The target is a DUF1905 domain-containing protein from Propionibacteriales.

Target sequence: MEDFSFTAELWQWEAQTTSSWFFVSLPADLADDLRMEAGPPRGFGSIRVEVVIGSSVWKTSVFPSDGTFVLPVKKPVRVKEGIDPGDTVEVSVRPIDD

Starting binder, the first current lead: NNMSKKEKEEEERRLLEELKLMAAIFLMKEEQYERKLREGGGRVSESDERTFEESKRYFKEVLEKYEGLLSKKAFMKFLKELQ

A model of the two together, with the target as the first chain:
Amino acid sequence: MEDFSFTAELWQWEAQTTSSWFFVSLPADLADDLRMEAGPPRGFGSIRVEVVIGSSVWKTSVFPSDGTFVLPVKKPVRVKEGIDPGDTVEVSVRPIDD
Amino acid sequence: NNMSKKEKEEEERRLLEELKLMAAIFLMKEEQYERKLREGGGRVSESDERTFEESKRYFKEVLEKYEGLLSKKAFMKFLKELQ
């Protein structure tokens, strides 16, 4: 499986229910490539991935949204890497079959 | 099924975080659907309608699954916060 590398802005989303969530969006061209290399989509159309941001490596899912995928970036990663909403982040994702 | 009590509490914490993420994704899809309705004068494409109906069905399945995996206390607390 090949790594897909891109840069994207970290953005914050707030559910009306008081929780804040943080995502990066994949560029649309990479989203098409990811769909072609991944196996059958999972719940909500998601794809399991391994992610690299800086020194952080973890597994999560990317979810279809507005024609591409959104990648959740959990708080331990944000704190460790020193990234906040509005920052441009270098990201690498690799589809996994776990 | 012979996890220790500490292992069960850690697993429950992990399951709850997964459920909260699924809820956030669903709420985001709902917001996007509602925006499309407003921008389309009360209409969305058949494809968008079907996709959102599938998302609602899946989220119901998620809720049923995690209700069976979480303690009643944890699940009811989650539902209260979700409203």
């Amino acid at each position: 499986m090949e790594d897909f590398s891109f840069t994207a802005e970290l953005w914050q989303w707030e559910a009306q229910t008081t929780s804040s969530w943080f995502f990066v969006s994949l560029p649309a061209d990479l989203a098409d490539d990811l769909r072609m290399e991944a196996g059958p989509p999972r719940g909500f159309g998601s794809i399991r991935v391994e992610v690299v941001i800086g020194s952080s490596v973890w597994k999560t899912s990317v979810f279809p949204s507005d024609g591409t995928f959104v990648l959740p970036v959990k708080k331990p990663v944000r704190v460790k890497e020193g990234i906040d909403p509005g920052d441009t982040v270098e990201v690498s994702v690799r589809p996994i079959d776990d | 099924n012979n996890m220790s009590k500490k292992e069960k509490e850690e697993e429950e914490r992990r399951l709850l975080e997964e459920l909260k993420l699924m809820a956030a994704i669903f709420l985001m899809k709902e917001e996007q659907y509602e925006r499309k309705l407003r921008e389309g004068g009360g209409r969305v494409s058949e494809s968008d309608e079907r996709t959102f109906e599938e998302s609602k069905r899946y989220f119901k399945e998620v809720l049923e699954k995690y209700e069976g995996l979480l303690s009643k206390k944890a699940f009811m607390k989650f539902l209260k916060e979700l409203q």

Every structure, contact and binding outcome discussed here is computed; none has been tested at the bench.

Trial 1 makes two replacements, F26Y+Y58H. In the current lead, binder F26 on helix 1 packs against the target's F44, and binder Y58 on helix 2 covers the target's G43 and F44. For the binder in complex with the target, the F26Y+Y58H variant is predicted to be a strongly affinity-reducing change. Y26 now only grazes F44, H58 keeps F44 but loses G43, and the whole binder shifts, costing I25 and K29 their contact with F44. Perhaps the added polarity suits this aromatic patch poorly, though the two replacements cannot be separated. The starting design remains the lead.

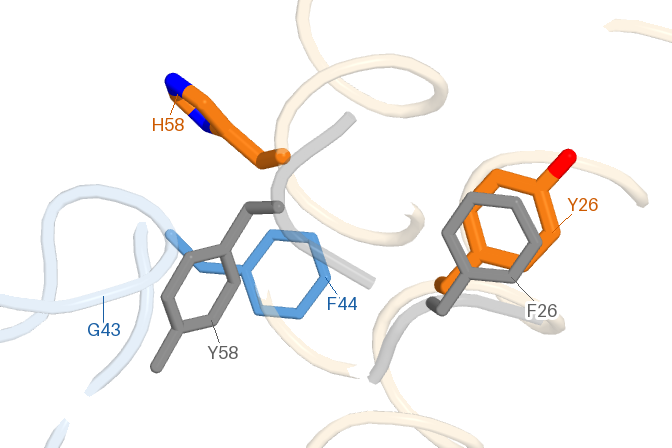
Close-up of Y58H and F26Y with target residues G43 and F44; the old side chains are gray, the new ones orange and the target's residues blue. The close-ups each come from a single predicted structure, whose polar contacts are dashed; the text follows the consensus of the predictions, so the two can differ.

Trial 2 is I25Q+F59I. Binder I25, on helix 1, sits among the target's F23, F44 and F63; binder F59, on helix 2, packs on F44. Mutant: I25Q+F59I; predicted classification: strongly affinity-reducing. The model finds no placement it can trust, so the new contacts cannot be read. A likely contributor is Q25, which would put a polar amide where a greasy side chain had three aromatic neighbors. The lead is unchanged.

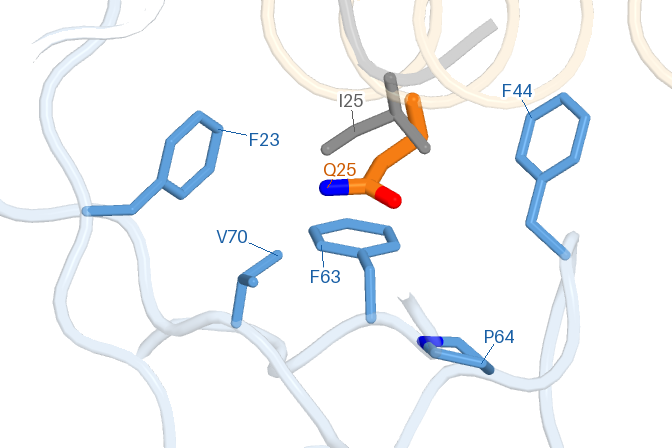
Close-up of I25Q with target residues F23, F44, F63, P64 and V70.

Trial 3 is K20R+L21H, two neighbors on helix 1. Binder K20 lies against the target's W21, while binder L21 touches W21, F63 and P72. For binding to the target, K20R+L21H is predicted to be severely detrimental. R20 hardly reaches W21, and H21 keeps W21 and P72 but loses F63. Farther along the helix, binder R35 gives up its salt bridge with the target's D66. Histidine is more polar than leucine, which may make it a poorer partner for this greasy surface. The starting design still leads.

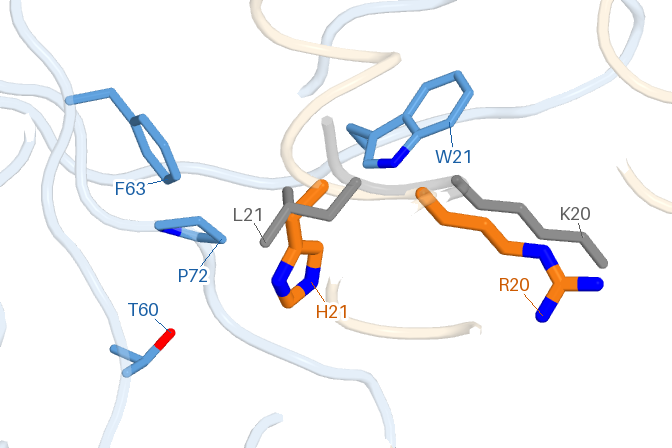
Close-up of L21H and K20R with target residues W21, T60, F63 and P72.

Trial 4 is E17Y+E67R. Neither old residue, E17 on helix 1 nor E67 on helix 2, has a steady contact with the target. Variant E17Y+E67R, predicted target affinity versus the current lead: higher. Y17 now packs on the target's W21, a plausible match of one aromatic ring with another, whereas R67 still touches nothing steadily. The contacts therefore point to position 17, without proving that it did all the work. Both replacements are carried forward in the new lead.

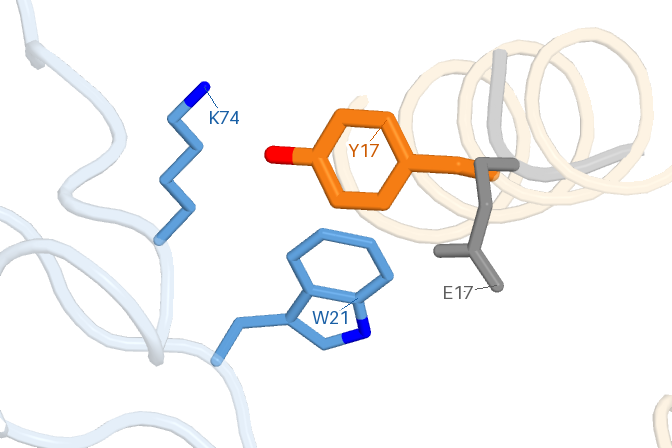
Close-up of E17Y with target residues W21 and K74.

Trial 5 is I25F+L27V, both on helix 1. I25 packs against the target's F23, F44 and F63, and L27 against its W13. Versus the current lead, the I25F+L27V variant is, by prediction, probably much the weaker binder. F25 retains F44 and F63 but not F23; V27 still meets W13. Nearby, binder L21 loses F63 and K29 loses its hydrogen bond to the backbone of P64. The larger ring at 25 may disturb its neighbors, so being greasy is perhaps not enough there. The lead stays as trial 4 left it.

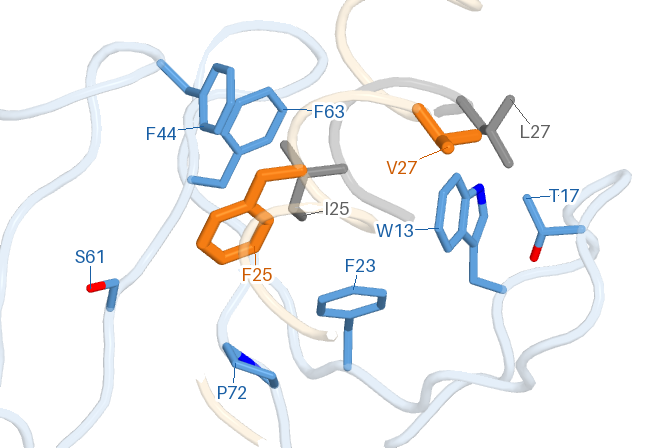
Close-up of I25F and L27V with target residues W13, T17, F23, F44, S61, F63 and P72.

Trial 6 combines A24I+E31D+R35F+E81P. On helix 1, binder A24 packs on the target's W21, E31 hydrogen-bonds to W13, and R35 forms a salt bridge with D66; E81, on helix 3, only brushes T17. It is A24I+E31D+R35F+E81P whose predicted consequences for binding are reported here: binding worsens badly. No reliable pose emerges, so there are no new contacts to interpret. One probable cost is R35F, since phenylalanine has no charge with which to answer D66, but four simultaneous replacements leave the blame shared. The lead does not move.

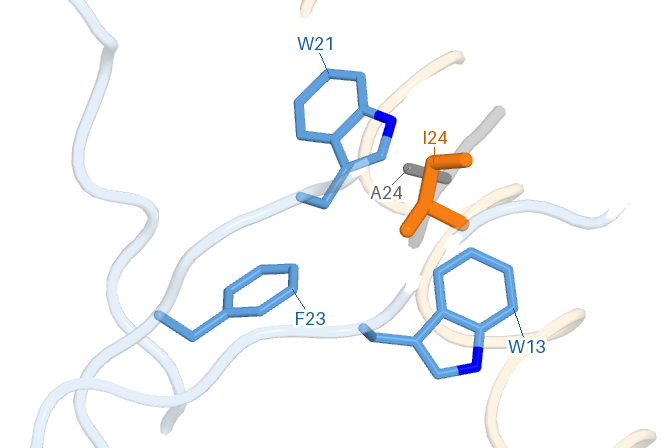
Close-up of A24I with target residues W13, W21 and F23.

Trial 7 is K20R+K29S. Binder K20 packs on the target's W21; K29 packs on F44 and hydrogen-bonds to the backbone of P64. For the binder in complex with the target, the K20R+K29S variant is predicted to be an affinity-reducing change. R20 holds on to W21 this time, while S29 makes no steady contact at all. Serine is probably too short to replace what lysine did, and that is the clearest loss in the model. The lead from trial 4 is kept.

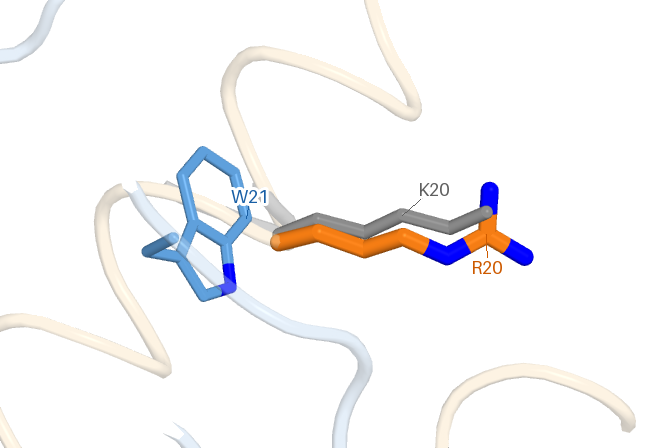
Close-up of K20R with target residue W21.

Trial 8 is K20S+K29Y+E30R+S71T. K20 and K29 have the contacts just described, with the target's W21 and with F44 and P64; binder E30, on helix 1, and S71, in a loop, have no steady ones. Mutant: K20S+K29Y+E30R+S71T; predicted classification: affinity-enhancing. S20 still packs on W21. Y29 keeps F44 and the hydrogen bond to the backbone of P64, and adds packing on P64 itself, although binder F26 loses F44. R30 and T71 remain without steady contacts. Tyrosine may help by offering both a ring and a polar group, but no variant isolates it. All four replacements join E17Y and E67R in the new lead.

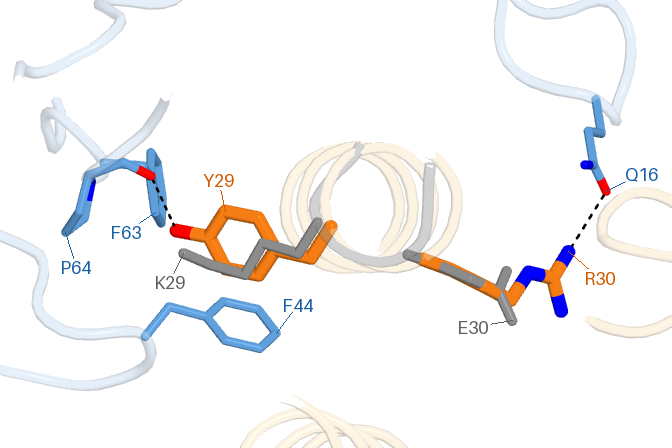
Close-up of K29Y and E30R with target residues Q16, F44, F63 and P64.

Trial 9 is M22H+Q32E, both on helix 1. M22 packs on the target's F44 and F63, and Q32 hydrogen-bonds to S65. For binding to the target, M22H+Q32E is predicted to be severely detrimental. The binder settles in a different pose, with H22 against W13 and A15 and E32 just grazing K74. Swapping a greasy side chain for a more polar one at 22 may have weakened the original seat, though Q32E changed alongside it. The lead from trial 8 stands.

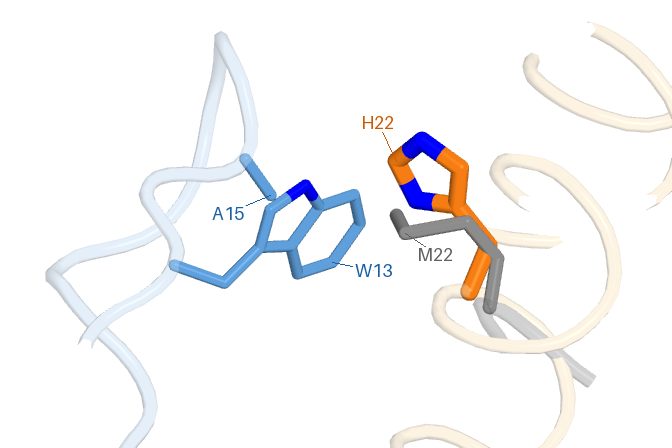
Close-up of M22H, with the old binder laid onto the new pose, and target residues W13 and A15.

Trial 10 is Y29L+Q32E. Binder Y29 packs on the target's F44 and P64 and hydrogen-bonds to the P64 backbone; Q32 hydrogen-bonds to S65. Variant Y29L+Q32E, predicted target affinity versus the current lead: similar. L29 keeps only F44, while binder F26 regains contact with that residue. E32 holds S65 and adds a hydrogen bond to the backbone of D66, yet its negative charge sits close to D66's own. Gains and losses may roughly cancel. Neither replacement is adopted.

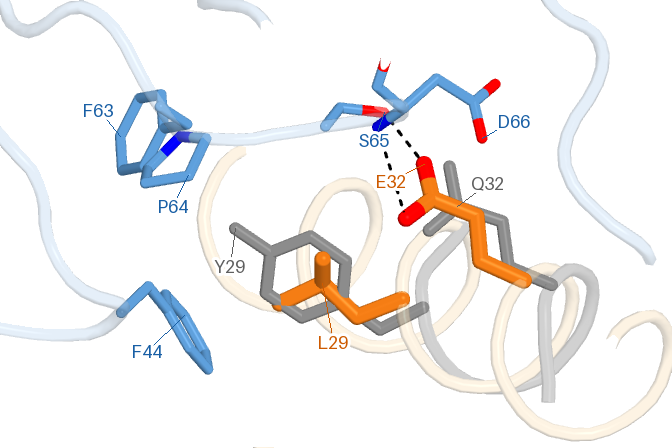
Close-up of Q32E and Y29L with target residues F44, F63, P64, S65 and D66.

Trial 11 is M22W+I25M+Y29I+F59W. All four old residues touch the target's F44; M22 and I25 also reach F63, I25 reaches F23, and Y29 engages P64. Versus the current lead, the M22W+I25M+Y29I+F59W variant is, by prediction, probably the weaker binder. W22 adds G43 and M25 keeps all its partners, but I29 loses P64 and its hydrogen bond, and W59 scarcely meets F44. Elsewhere, binder L27 loses W13 and M28 loses W11. Extra bulk may have unsettled the fit, but the four effects are entangled. The lead is retained.

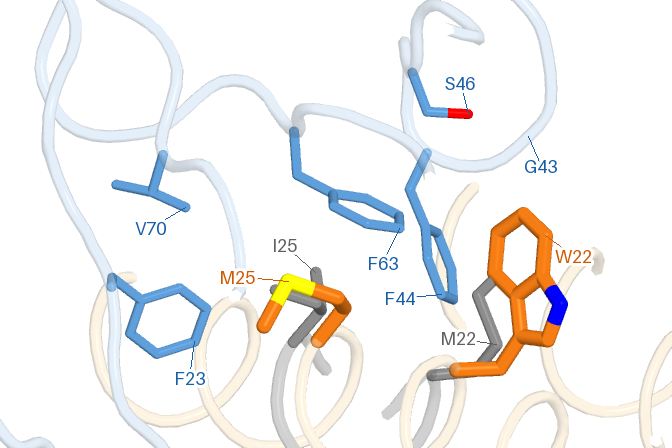
Close-up of I25M and M22W with target residues F23, G43, F44, S46, F63 and V70.

Trial 12 is S20T+L21F+L27F+E81D. Binder S20 packs on the target's W21, L21 on W21, F63 and P72, and L27 on W13; E81 lightly touches T17. It is S20T+L21F+L27F+E81D whose predicted consequences for binding are reported here: binding worsens badly. Yet T20 gains T18, F21 gains F23, F27 keeps W13 and D81 is little changed. The only listed loss is binder M22's contact with F63. Contacts alone do not account for so large a drop; crowding by the added rings is one possibility. The lead holds.

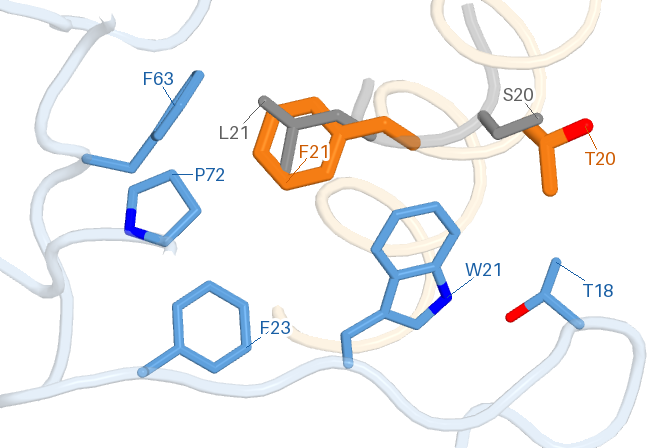
Close-up of L21F and S20T with target residues T18, W21, F23, F63 and P72.

Trial 13 is Y58I+Q83N. Binder Y58 packs on the target's G43 and F44, and Q83, in a loop, just touches T17. For the binder in complex with the target, the Y58I+Q83N variant is predicted to be an affinity-neutral change. I58 keeps F44 but drops G43, which binder M22 picks up instead; N83 behaves as Q83 did. A greasy side chain against F44 may be sufficient here. The lead is not replaced.

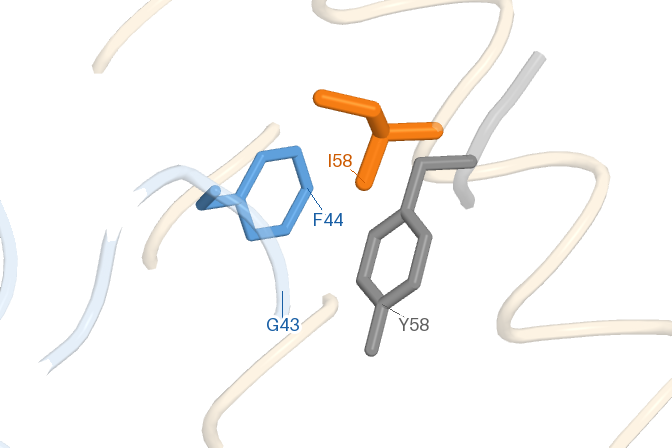
Close-up of Y58I with target residues G43 and F44.

Trial 14 is A24V+L27K, on helix 1. A24 packs on the target's W21 and L27 on its W13. Mutant: A24V+L27K; predicted classification: affinity-neutral. V24 keeps W21 and adds W13 and F23, while K27 still lies along W13. The slightly larger greasy side chain at 24 may offset any cost of placing a charge at 27. Again the lead from trial 8 continues.

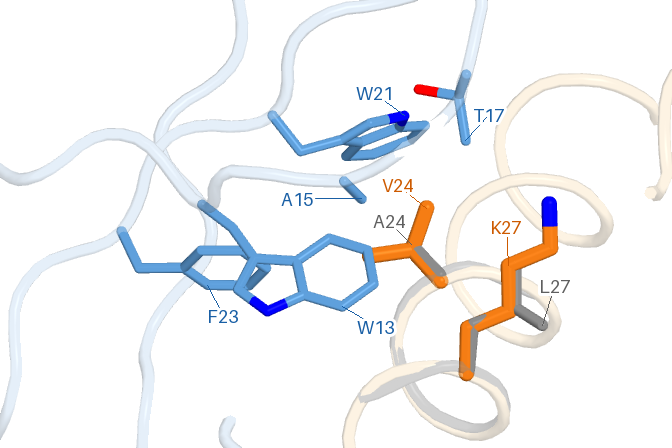
Close-up of A24V and L27K with target residues W13, A15, T17, W21 and F23.

Trial 15 is S55W+E81A. Binder S55, on helix 2, makes slight contact with the target's F44, and E81 with T17. For binding to the target, S55W+E81A is predicted to be detrimental. W55 packs more fully on F44, and A81 loses its faint touch on T17. The gain at 55 should help on paper, so the contacts do not explain the decline. The lead is unaltered.

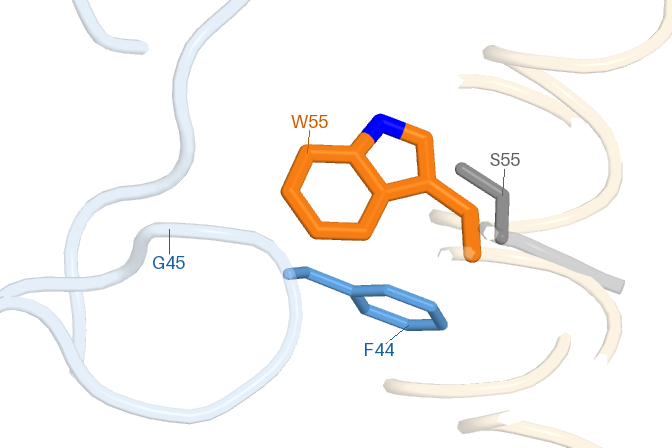
Close-up of S55W with target residues F44 and G45.

Trial 16 is I25R+Y58F. I25 packs on the target's F23, F44 and F63; Y58 packs on G43 and F44. Variant I25R+Y58F, predicted target affinity versus the current lead: much lower. R25 gains a hydrogen bond to the backbone of F44 and keeps F44 and F63, but loses F23. F58 retains only F44, binder M22 loses both F44 and F63, and binder F59 loses F44. A charged side chain amid aromatic rings is the probable strain. The lead stays put.

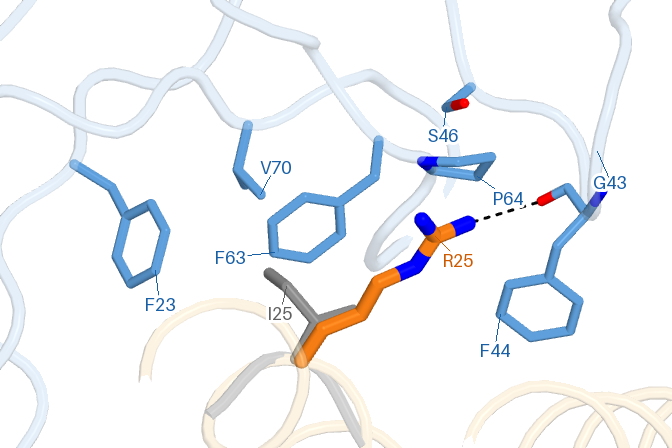
Close-up of I25R with target residues F23, G43, F44, S46, F63, P64 and V70.

Trial 17 is L21F+A24P+M28Q+E81R. Binder L21 packs on the target's W21, F63 and P72, A24 on W21, and M28 on W11, W13 and F23; E81 grazes T17. Versus the current lead, the L21F+A24P+M28Q+E81R variant is, by prediction, probably much the weaker binder. The model offers no dependable pose. Proline tends to break helices, and position 24 lies within the helix that carries most of the contacts, so A24P is a likely contributor among the four. The lead remains.

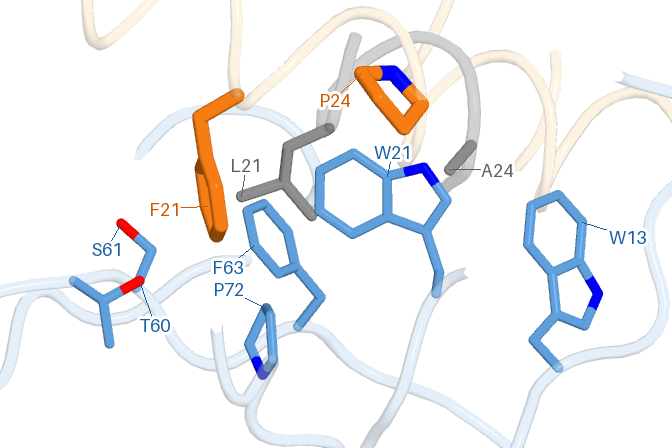
Close-up of L21F and A24P with target residues W13, W21, T60, S61, F63 and P72.

Trial 18 is Y29L+F59V. Binder Y29 packs on the target's F44 and P64 and hydrogen-bonds to the P64 backbone; F59 packs on F44. It is Y29L+F59V whose predicted consequences for binding are reported here: binding worsens. L29 keeps F44 alone, V59 hardly touches it, and binder F26 makes contact with it again. Valine is smaller than phenylalanine and may cover F44 less well. Since Y29L was neutral beside Q32E, F59V is a suspect, but not a proven one. The lead is kept.

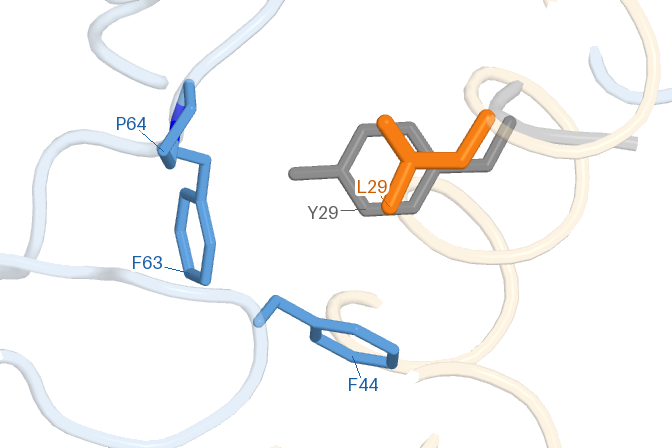
Close-up of Y29L with target residues F44, F63 and P64.

The best design overall is therefore the one from trial 8, carrying E17Y, K20S, K29Y, E30R, E67R and S71T, and it is predicted to bind better than the start.

Final binder: NNMSKKEKEEEERRLLYELSLMAAIFLMYREQYERKLREGGGRVSESDERTFEESKRYFKEVLEKYRGLLTKKAFMKFLKELQ

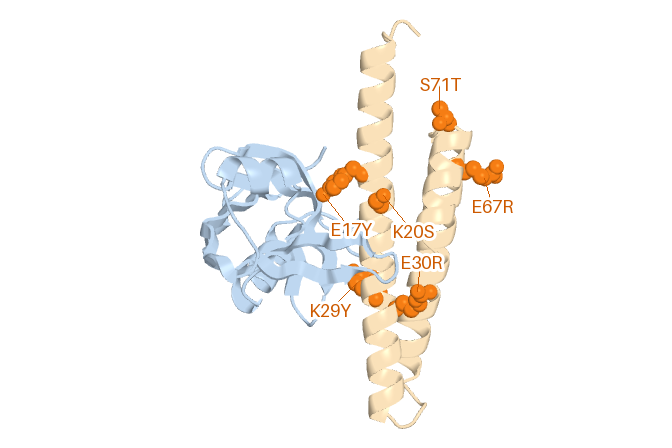
The whole final complex, with the target pale blue, the binder pale orange and the side chains that differ from the start shown as orange spheres.

What does this target want from a binder? The predictions favor one helix laid across a largely aromatic surface, with a second helix helping to cover the target's F44. Binder positions 21, 22 and 25 form the greasy center, against W21, F44, F63 and their neighbors. Leucine, methionine and isoleucine are the residues to keep there: every variant that changed them fared worse, whether the newcomer was polar or a larger ring, though always in company with other replacements. Position 28 seems to call for a greasy side chain too, on thinner evidence.

At the helix's start, an aromatic residue at 17 is favored for meeting W21, and a small serine at 20 is compatible with the best design. Position 29 does well with tyrosine, which both packs and hydrogen-bonds; leucine may be tolerated, while serine loses contact. Positions 24 and 27 have some freedom, as valine and lysine together were neutral, but proline at 24 is best avoided. Near D66, arginine at 35 supplies the matching charge, and glutamine at 32 can perhaps give way to glutamate.

On helix 2, position 58 accepts isoleucine, and phenylalanine at 59 looks worth keeping, since isoleucine, tryptophan and valine all appeared in weaker variants. Above all, the predictions advise against polar or charged side chains in the greasy center, and against assuming that a bigger side chain, or one more contact, means a better binder.